Q: What is the target, and where does the binder sit on it?

A: It is a YopX protein domain-containing protein from Pseudobutyrivibrio, possibly just one domain of it. The site is a broad surface of strands and loops that mixes aromatic, polar and charged side chains.

Q: The target sequence is: MKELLSGRLTTYKGIEYYYWKDNDDNIDIYTWDKNKVDKTFTQISDEDETMYEKRVQLSEIGDIYEFNKLFTYKGSDININTTKQGQYFIFTYDSEIATKLGLKGEPIDRPGVMWYHAIIDKDDKDLEYVGEDRRKISL

The starting design, a 94-residue minibinder, is: STLKSVKRLAKINQENKIFRDKLDEIQEIVSLISKGNYEEAKKILEERAKETDPEIFKNSLKTYLTIARNLLEIRKAKKSVFDYLEKLIEELDK

Computed backbone of the complex, before any changes:
């Protein structure tokens, strides 16, 4: 079952969902967990997965949180997200961590900023989950 | 434990903010293309490429799309929208 490693969360009727606001200020809650949904949710299927979503009003949801699942890779803090193929994209902007981990670097469109990254398998033995940070955000 | 933990978390949050700000920018361009605002989407990409190095901008954006396509496709953007965006990106150094 697909899970985000970072993003936004809220509650709807006491249940936690991922949160999305489009560029027209429409709010959708969503999940890949079929046990959290009923017939009022819309199913959106792609090649491998079904996502369930529901358009909601701001008045129907609780506080909104930004969250990051925190990982170390070979003992160093790194940022992480998922690829479409179900692998992990690890990254940092820290050249000392990158040298220690052997990460490939490239410049980005911020002057003087290098971005270091690699793709690793989800079950990589050197990857360790160390907790989650949540921070309430204002809209 | 507290000062070290606060500094580690702040660094991780700063790095994720840089990453997420770029995803938000891509999402706005995808939204414009999805609505048929092709010229505005192209204009924004061209202006951003000029603010830095077009080759750097093009290459970094391709890397971001490796991840962003997963998220943006989940948010119902059609494959054709991503295909068009990839075409626009390839044209930036011309």
């Amino acid at each position: 079952m697909k899970e985000l490693l970072s993003g936004r969360l809220t509650t709807y009727k006491g249940i936690e969902y991922y949160y999305w606001k489009d560029n027209d200020d429409n709010i959708d809650i969503y999940t890949w967990d079929k046990n959290k949904v009923d017939k009022t949710f819309t199913q959106i299927s792609d090649e491998d997965e079904t996502m369930y979503e529901k358009r909601v009003q701001l008045s129907e949801i609780g506080d909104i949180y930004e969250f990051n699942k925190l990982f170390t890779y070979k003992g160093s803090d790194i940022n992480i997200n998922t690829t479409k193929q179900g692998q992990y994209f690890i990254f940092t902007y820290d050249s000392e961590i990158a040298t220690k981990l052997g990460l490939k670097g490239e410049p980005i469109d911020r002057p003087g900023v290098m971005w270091y990254h690699a793709i690793i398998d989800k079950d990589d033995k050197d990857l360790e989950y160390v907790g989650e940070d949540r921070r309430k955000i204002s809209l | 434990s507290t000062l070290k933990s606060v500094k580690r978390l702040a660094k991780i949050n700063q790095e994720n903010k840089i990453f997420r700000d770029k995803l938000d920018e891509i999402q706005e361009i995808v939204s414009l293309i999805s609505k048929g605002n092709y010229e505005e989407a192209k204009k924004i990409l061209e202006e951003r490429a000029k603010e830095t190095d077009p080759e750097i901008f093009k290459n970094s954006l391709k890397t971001y799309l490796t991840i962003a396509r997963n998220l943006l496709e989940i948010r119902k953007a059609k494959k054709s929208v991503f295909d068009y965006l990839e075409k626009l990106i390839e044209e930036l150094d011309k």

How are its mutants judged?

A: Each is compared with the template, meaning the best design so far. All structures and outcomes are computed, and none has been confirmed by experiment.

Q: Does R20G strengthen the binder's hold on the target?

A: No, predicted binding gets far weaker, so the template stays. R20, in the binder's first helix, hydrogen-bonds to target S6 and rests against G7. Glycine removes that side chain and tends to destabilize helices. Either could matter, but the mutant's placement is too uncertain to read contacts from.

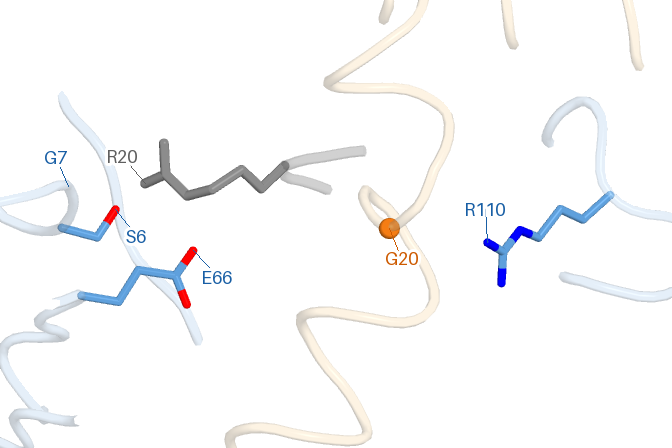
R20G overlaid on the template's pose near target S6 and G7, with the old side chain gray, the new residue orange and target residues blue. Here and below, any dashes link polar atoms that lie close in one sampled model; only those that persist from model to model count as bonds in the text.

Q: What would you anticipate from E15R?

A: A predicted decline, and it is dropped. In the first helix, E15 hydrogen-bonds to target N79, T92 and the backbone of Y93. Arginine keeps only packing against Y93. This polar patch probably suits a hydrogen-bond acceptor better than a long, positive donor.

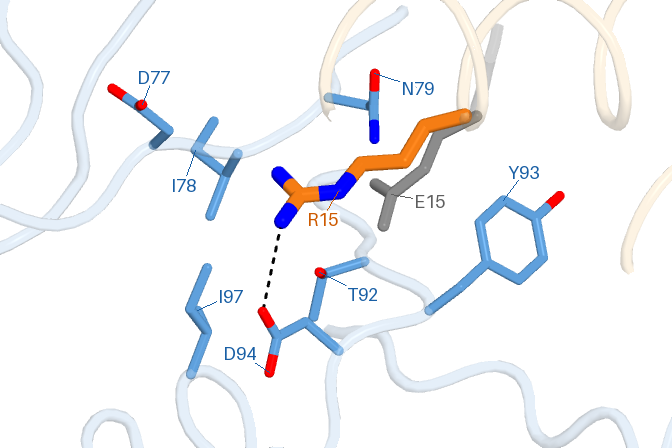
E15R with target N79, T92 and Y93.

Q: What consequence does L9N have?

A: Modelled binding becomes much weaker, so leucine stays. Both side chains touch target D133 from the first helix, but the binder shifts, and its E15 loses hydrogen bonds to target T92 and Y93. Asparagine is more polar and less suited to a helix, which may unsettle this end of the interface.

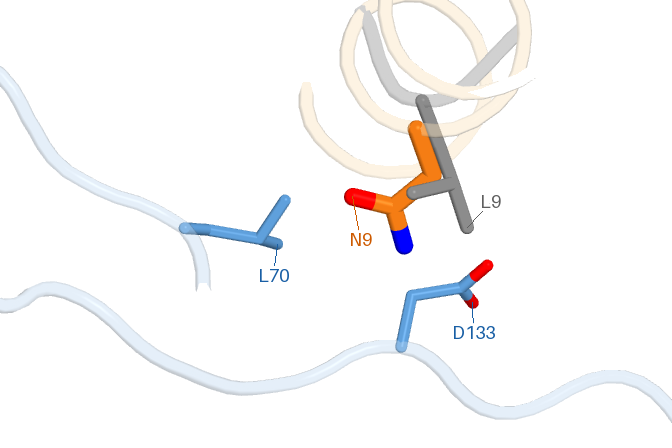
L9N with target L70 and D133.

Q: Do I56L and L72P together disrupt the association?

A: No, they are predicted to promote it, and this mutant becomes the template. The pose shifts, and position 56, in the third helix, moves from target P107 and I108 to D109. In the loop after that helix, L72 has no lasting contact, whereas proline nestles against target W32, T83 and K84. A rigid ring beside a tryptophan is a plausible gain, but neither mutation can be credited alone.

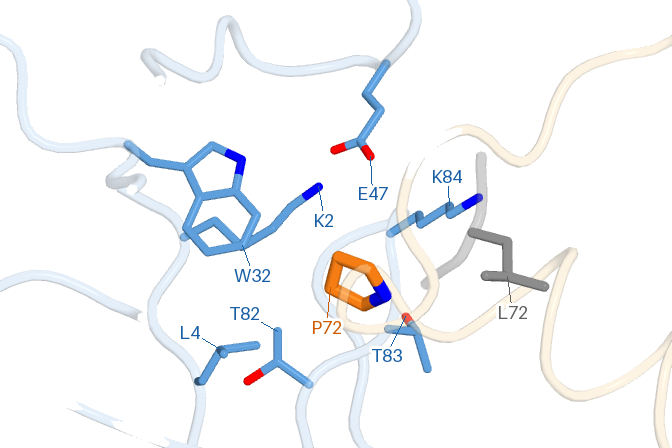
L72P near target W32, T83 and K84, with the old binder overlaid on the new pose.

Q: With E15W and E25D, is binding tighter or looser?

A: Looser, by prediction, and neither is kept. Tryptophan spreads over target N79, T92, Y93 and D94 but gives up glutamate's hydrogen bond to N79. Farther along the first helix, D25 withdraws from the like-charged target D109. That ought to ease repulsion, so the lost bond is the likelier cost, though the effects are not separated.

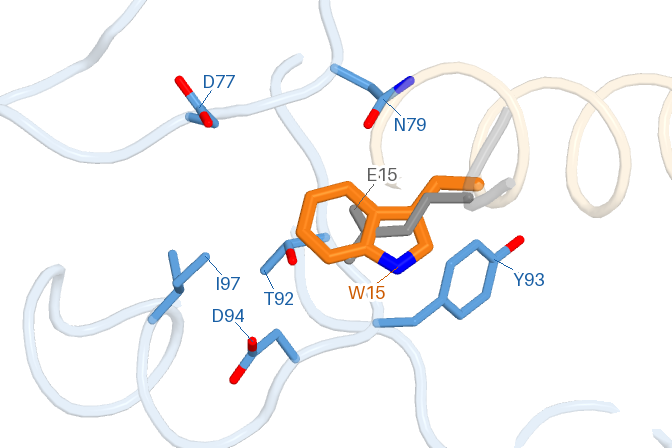
E15W with target N79, T92, Y93 and D94.

Q: Would a mutant with E15D and L56Y bind more weakly or more strongly?

A: More weakly, the prediction says, and the template stands. Aspartate keeps the charge and touches target Y93, but seems too short to bond with N79. Tyrosine at 56 exchanges target D109 for P107 and P111. Either may be responsible, though all three replacements for binder E15 lose the same hydrogen bond.

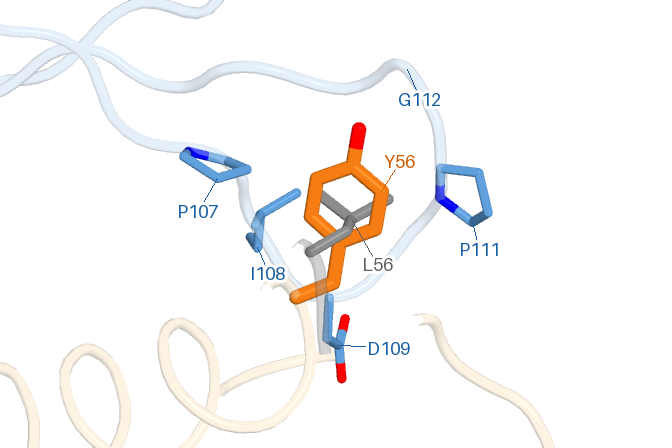
L56Y with target P107, D109 and P111.

Q: Does R75Q strengthen the binder's hold?

A: Yes, predicted binding improves, making this the new template. R75, in the binder's loop, lies against target W20 and M51. Glutamine instead hydrogen-bonds to target W32, D46 and the backbone of E49. Its amide can both donate and accept, which probably suits this mixed set of partners.

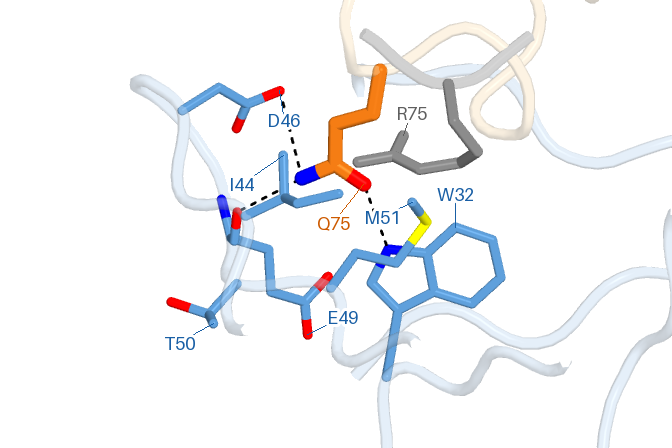
R75Q near target W32, D46 and E49, with the old binder overlaid on the new pose.

Q: What would you anticipate from K11H with N70L?

A: A large predicted decline, so both are discarded. K11, in the first helix, forms a salt bridge with target D94, which the shorter, mostly neutral histidine only grazes. At the end of the third helix, position 70 keeps its backbone hydrogen bond to target K84 but moves its packing from F89 to I119. Both changes could contribute.

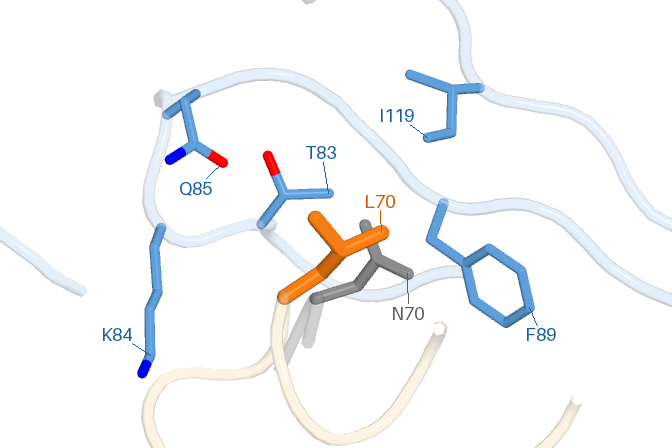
N70L with target K84, F89 and I119.

Q: What consequence do N13D and A68S have?

A: Essentially none in predicted binding, and the template is retained. N13, in the first helix, hydrogen-bonds to target N68 and D133. Aspartate trades these bonds for a salt bridge with target R135, while sitting near the negative E66 and D133, so gains and costs may cancel. In the third helix, position 68 bonds to target K84 through its backbone, which serine does as alanine does.

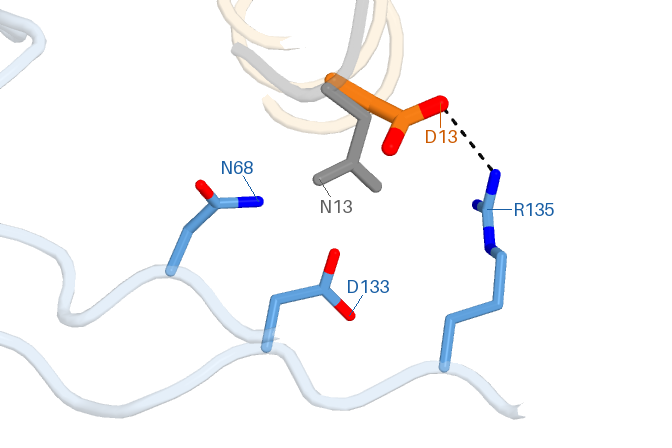
N13D with target N68, D133 and R135.

Q: Does E73L disrupt the association?

A: Yes, severely in the prediction, so glutamate stays. From the binder's loop, E73 lies against target L4 and Y30, while leucine retains only L4. Farther away, binder R20 loses its hydrogen bond to the backbone of target S6, and binder Q27 its bond to W20. The branched, nonpolar side chain may seat the loop differently and disturb the first helix.

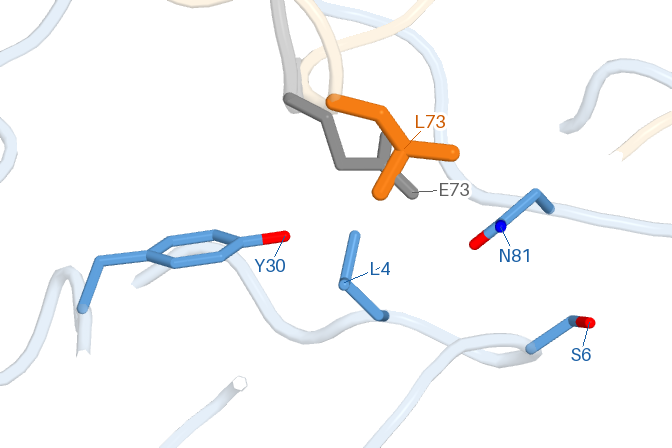
E73L with target L4, S6 and Y30.

Q: With S31A and I67A, is binding tighter or looser?

A: Much looser in the model, and neither carries forward. In the first helix, position 31 loses its contact with target W20. In the third, I67 only brushes target W115, and alanine touches F89 instead. Trimming both side chains may leave these aromatic surfaces poorly covered, but their shares of the loss are unknown.

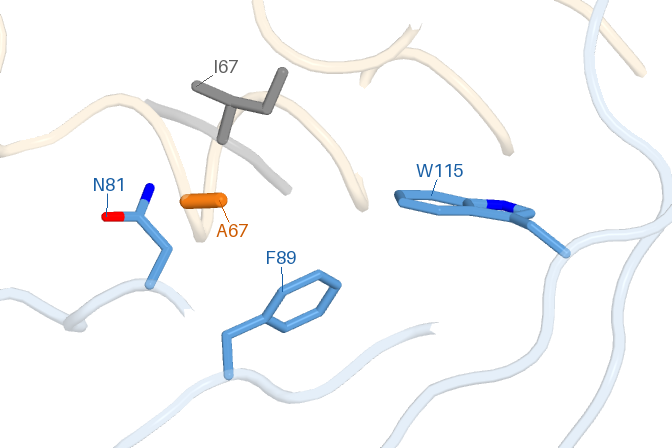
I67A with target F89 and W115.

Q: Would the L56H mutant bind more weakly or more strongly?

A: Far more weakly, by prediction, so leucine remains. L56 rests on target D109 and P111, and histidine touches both, plus R110. Nearby, binder N59 moves its hydrogen bond from the backbone of target I108 to that of D109. A polar ring may fit this loop less well than leucine, although the contacts do not explain so large a loss.

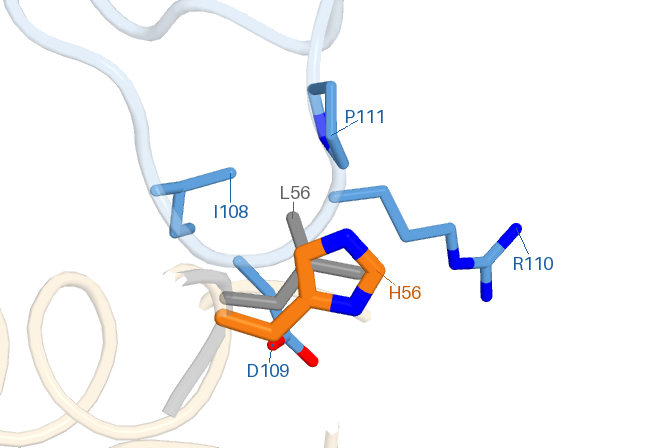
L56H with target I108, D109, R110 and P111.

Q: Does L71K strengthen the binder's hold?

A: No, predicted binding falls sharply, and it is set aside. L71, at the start of the loop, sits against target N81 and F89. Lysine leaves both and merely skims target W20, the pose shifts, and binder R20 loses its hydrogen bonds to target S6. A charge is probably costly where leucine covers an aromatic ring.

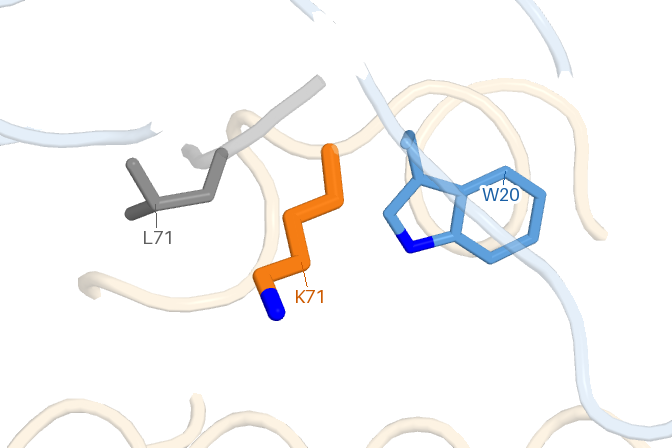
L71K near target W20, with the old binder overlaid on the new pose.

Q: What would you anticipate from K22H?

A: A predicted improvement, and it becomes the template. K22, in the first helix, makes a salt bridge with target D109, whereas histidine hydrogen-bonds to that residue and lies against it. Binder I12 also gains contact with target L70, and binder E15 a bond to the backbone of Y93. A compact ring may fit here more snugly than a flexible lysine.

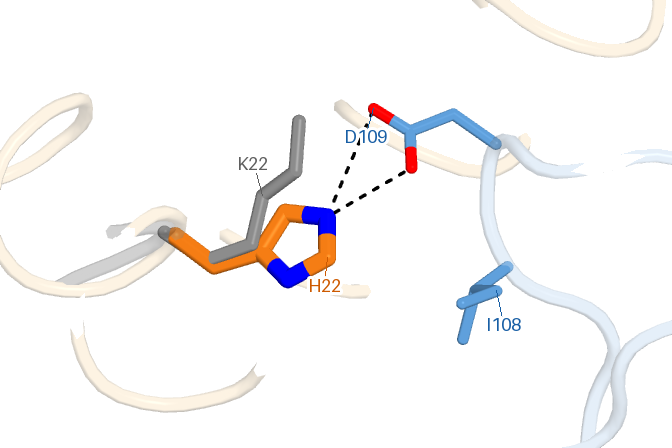
K22H with target I108 and D109.

Q: What consequence do P72L and K76Y have?

A: Predicted binding becomes much weaker, so both are dropped. Leucine at 72 still touches target K2, W32 and T82, but trades T83 for L4 and lacks proline's rigidity. Later in the loop, tyrosine keeps contact with target I44 and adds M51, yet forfeits K76's salt bridge with target E53. Either a looser loop or the missing charge could account for the result.

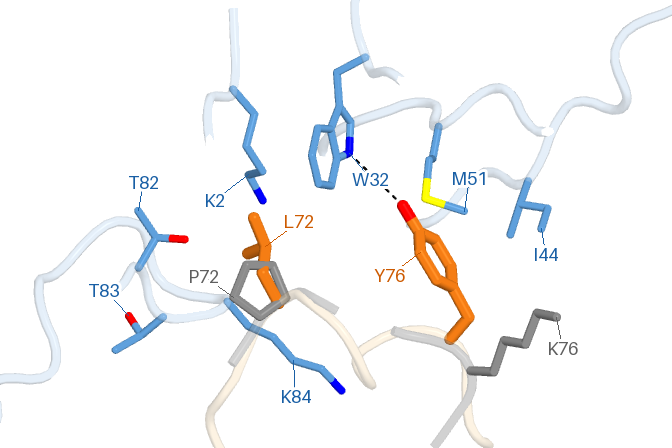
P72L and K76Y with target W32, I44, M51 and T83.

Q: Does Y64H disrupt the association?

A: Yes, predicted binding weakens, and tyrosine stays. Y64, in the third helix, has no persistent target contact in the template, while histidine touches target I108 and W115. However, binder I12 loses its packing against target L70, and binder H22 against D109. Tyrosine may help by supporting the binder's own shape.

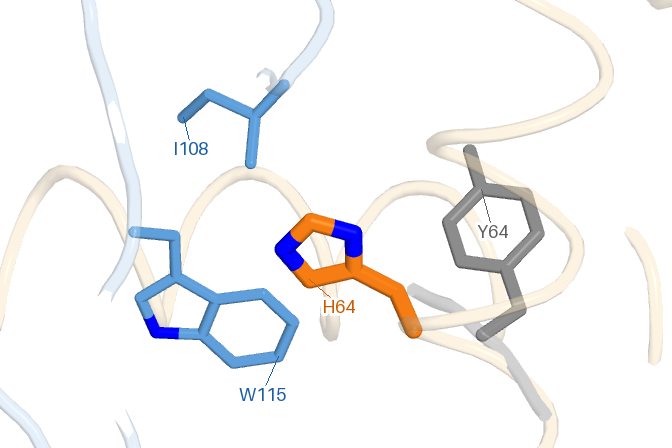
Y64H with target I108 and W115.

Q: With K17R and I67V, is binding tighter or looser?

A: Far looser, by prediction, leaving the template as it is. Position 17, in the first helix, has no regular target partner with either side chain. Valine at 67 leaves target W115 for F89, as alanine does, and binder T66 loses its hydrogen bond to target E106. This suggests that isoleucine's size matters, though neither shortening is tested alone.

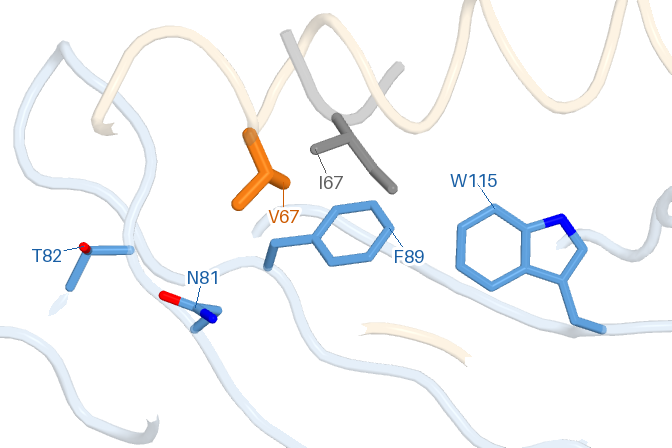
I67V with target F89 and W115.

Q: Would the T63S mutant bind more weakly or more strongly?

A: Much more weakly, according to the prediction, so threonine is kept. From the third helix, T63 presses against target W115. Serine, lacking the methyl group, hydrogen-bonds to it instead, while binder I18 and H22 lose packing against target R110 and D109. The new bond apparently cannot replace close nonpolar contact.

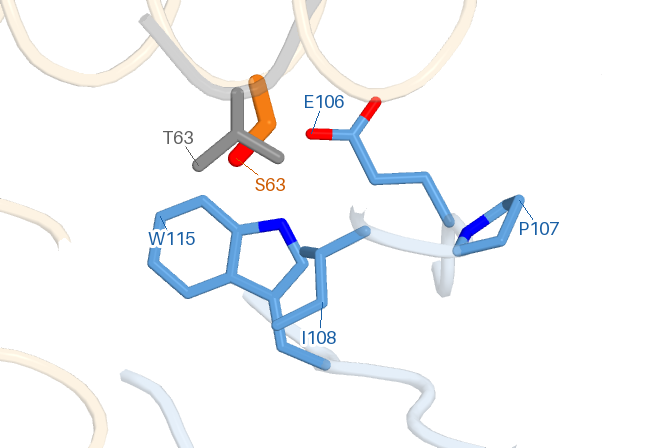
T63S with target E106, I108 and W115.

Q: Which design comes out best overall?

A: The one carrying K22H, I56L, L72P and R75Q. It is predicted to bind far better than the starting design, with a confidently modelled interface.

Its sequence is: STLKSVKRLAKINQENKIFRDHLDEIQEIVSLISKGNYEEAKKILEERAKETDPELFKNSLKTYLTIARNLPEIQKAKKSVFDYLEKLIEELDK

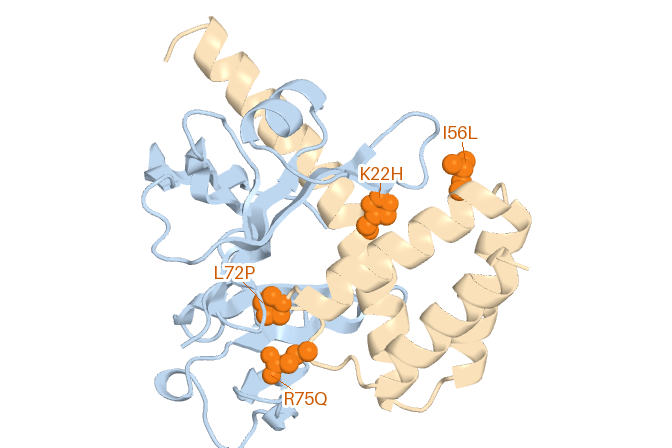
The whole final complex, with the target pale blue, the binder pale orange and side chains that differ from the start as orange spheres.

Q: What does this target want from a binder?

A: Along the binder's first helix, the predictions favor specific polar partners: E15 reaching target N79, T92 and Y93, R20 bonding to S6, and H22 against D109. Leucine is preferred to asparagine at binder position 9, and K11's salt bridge with target D94 looks worth keeping.

In the middle, they favor close nonpolar packing: binder L56 on the target loop around P111, T63 and probably I67 on W115, and L71 on F89. Binder F19 also covers target F91 and W115, though it is never varied.

In the binder's loop, they favor Q75 hydrogen-bonding around target W32 and E73 against L4 and Y30. P72 beside target W32 and K76 paired with E53 also appear useful, on evidence from double mutants only.

They disfavor shrinking the side chains on target W115, adding charge at binder 71, and putting histidine at binder 56 or 64. Extra contacts at a mutated position do not ensure better predicted binding, especially when established ones are lost elsewhere.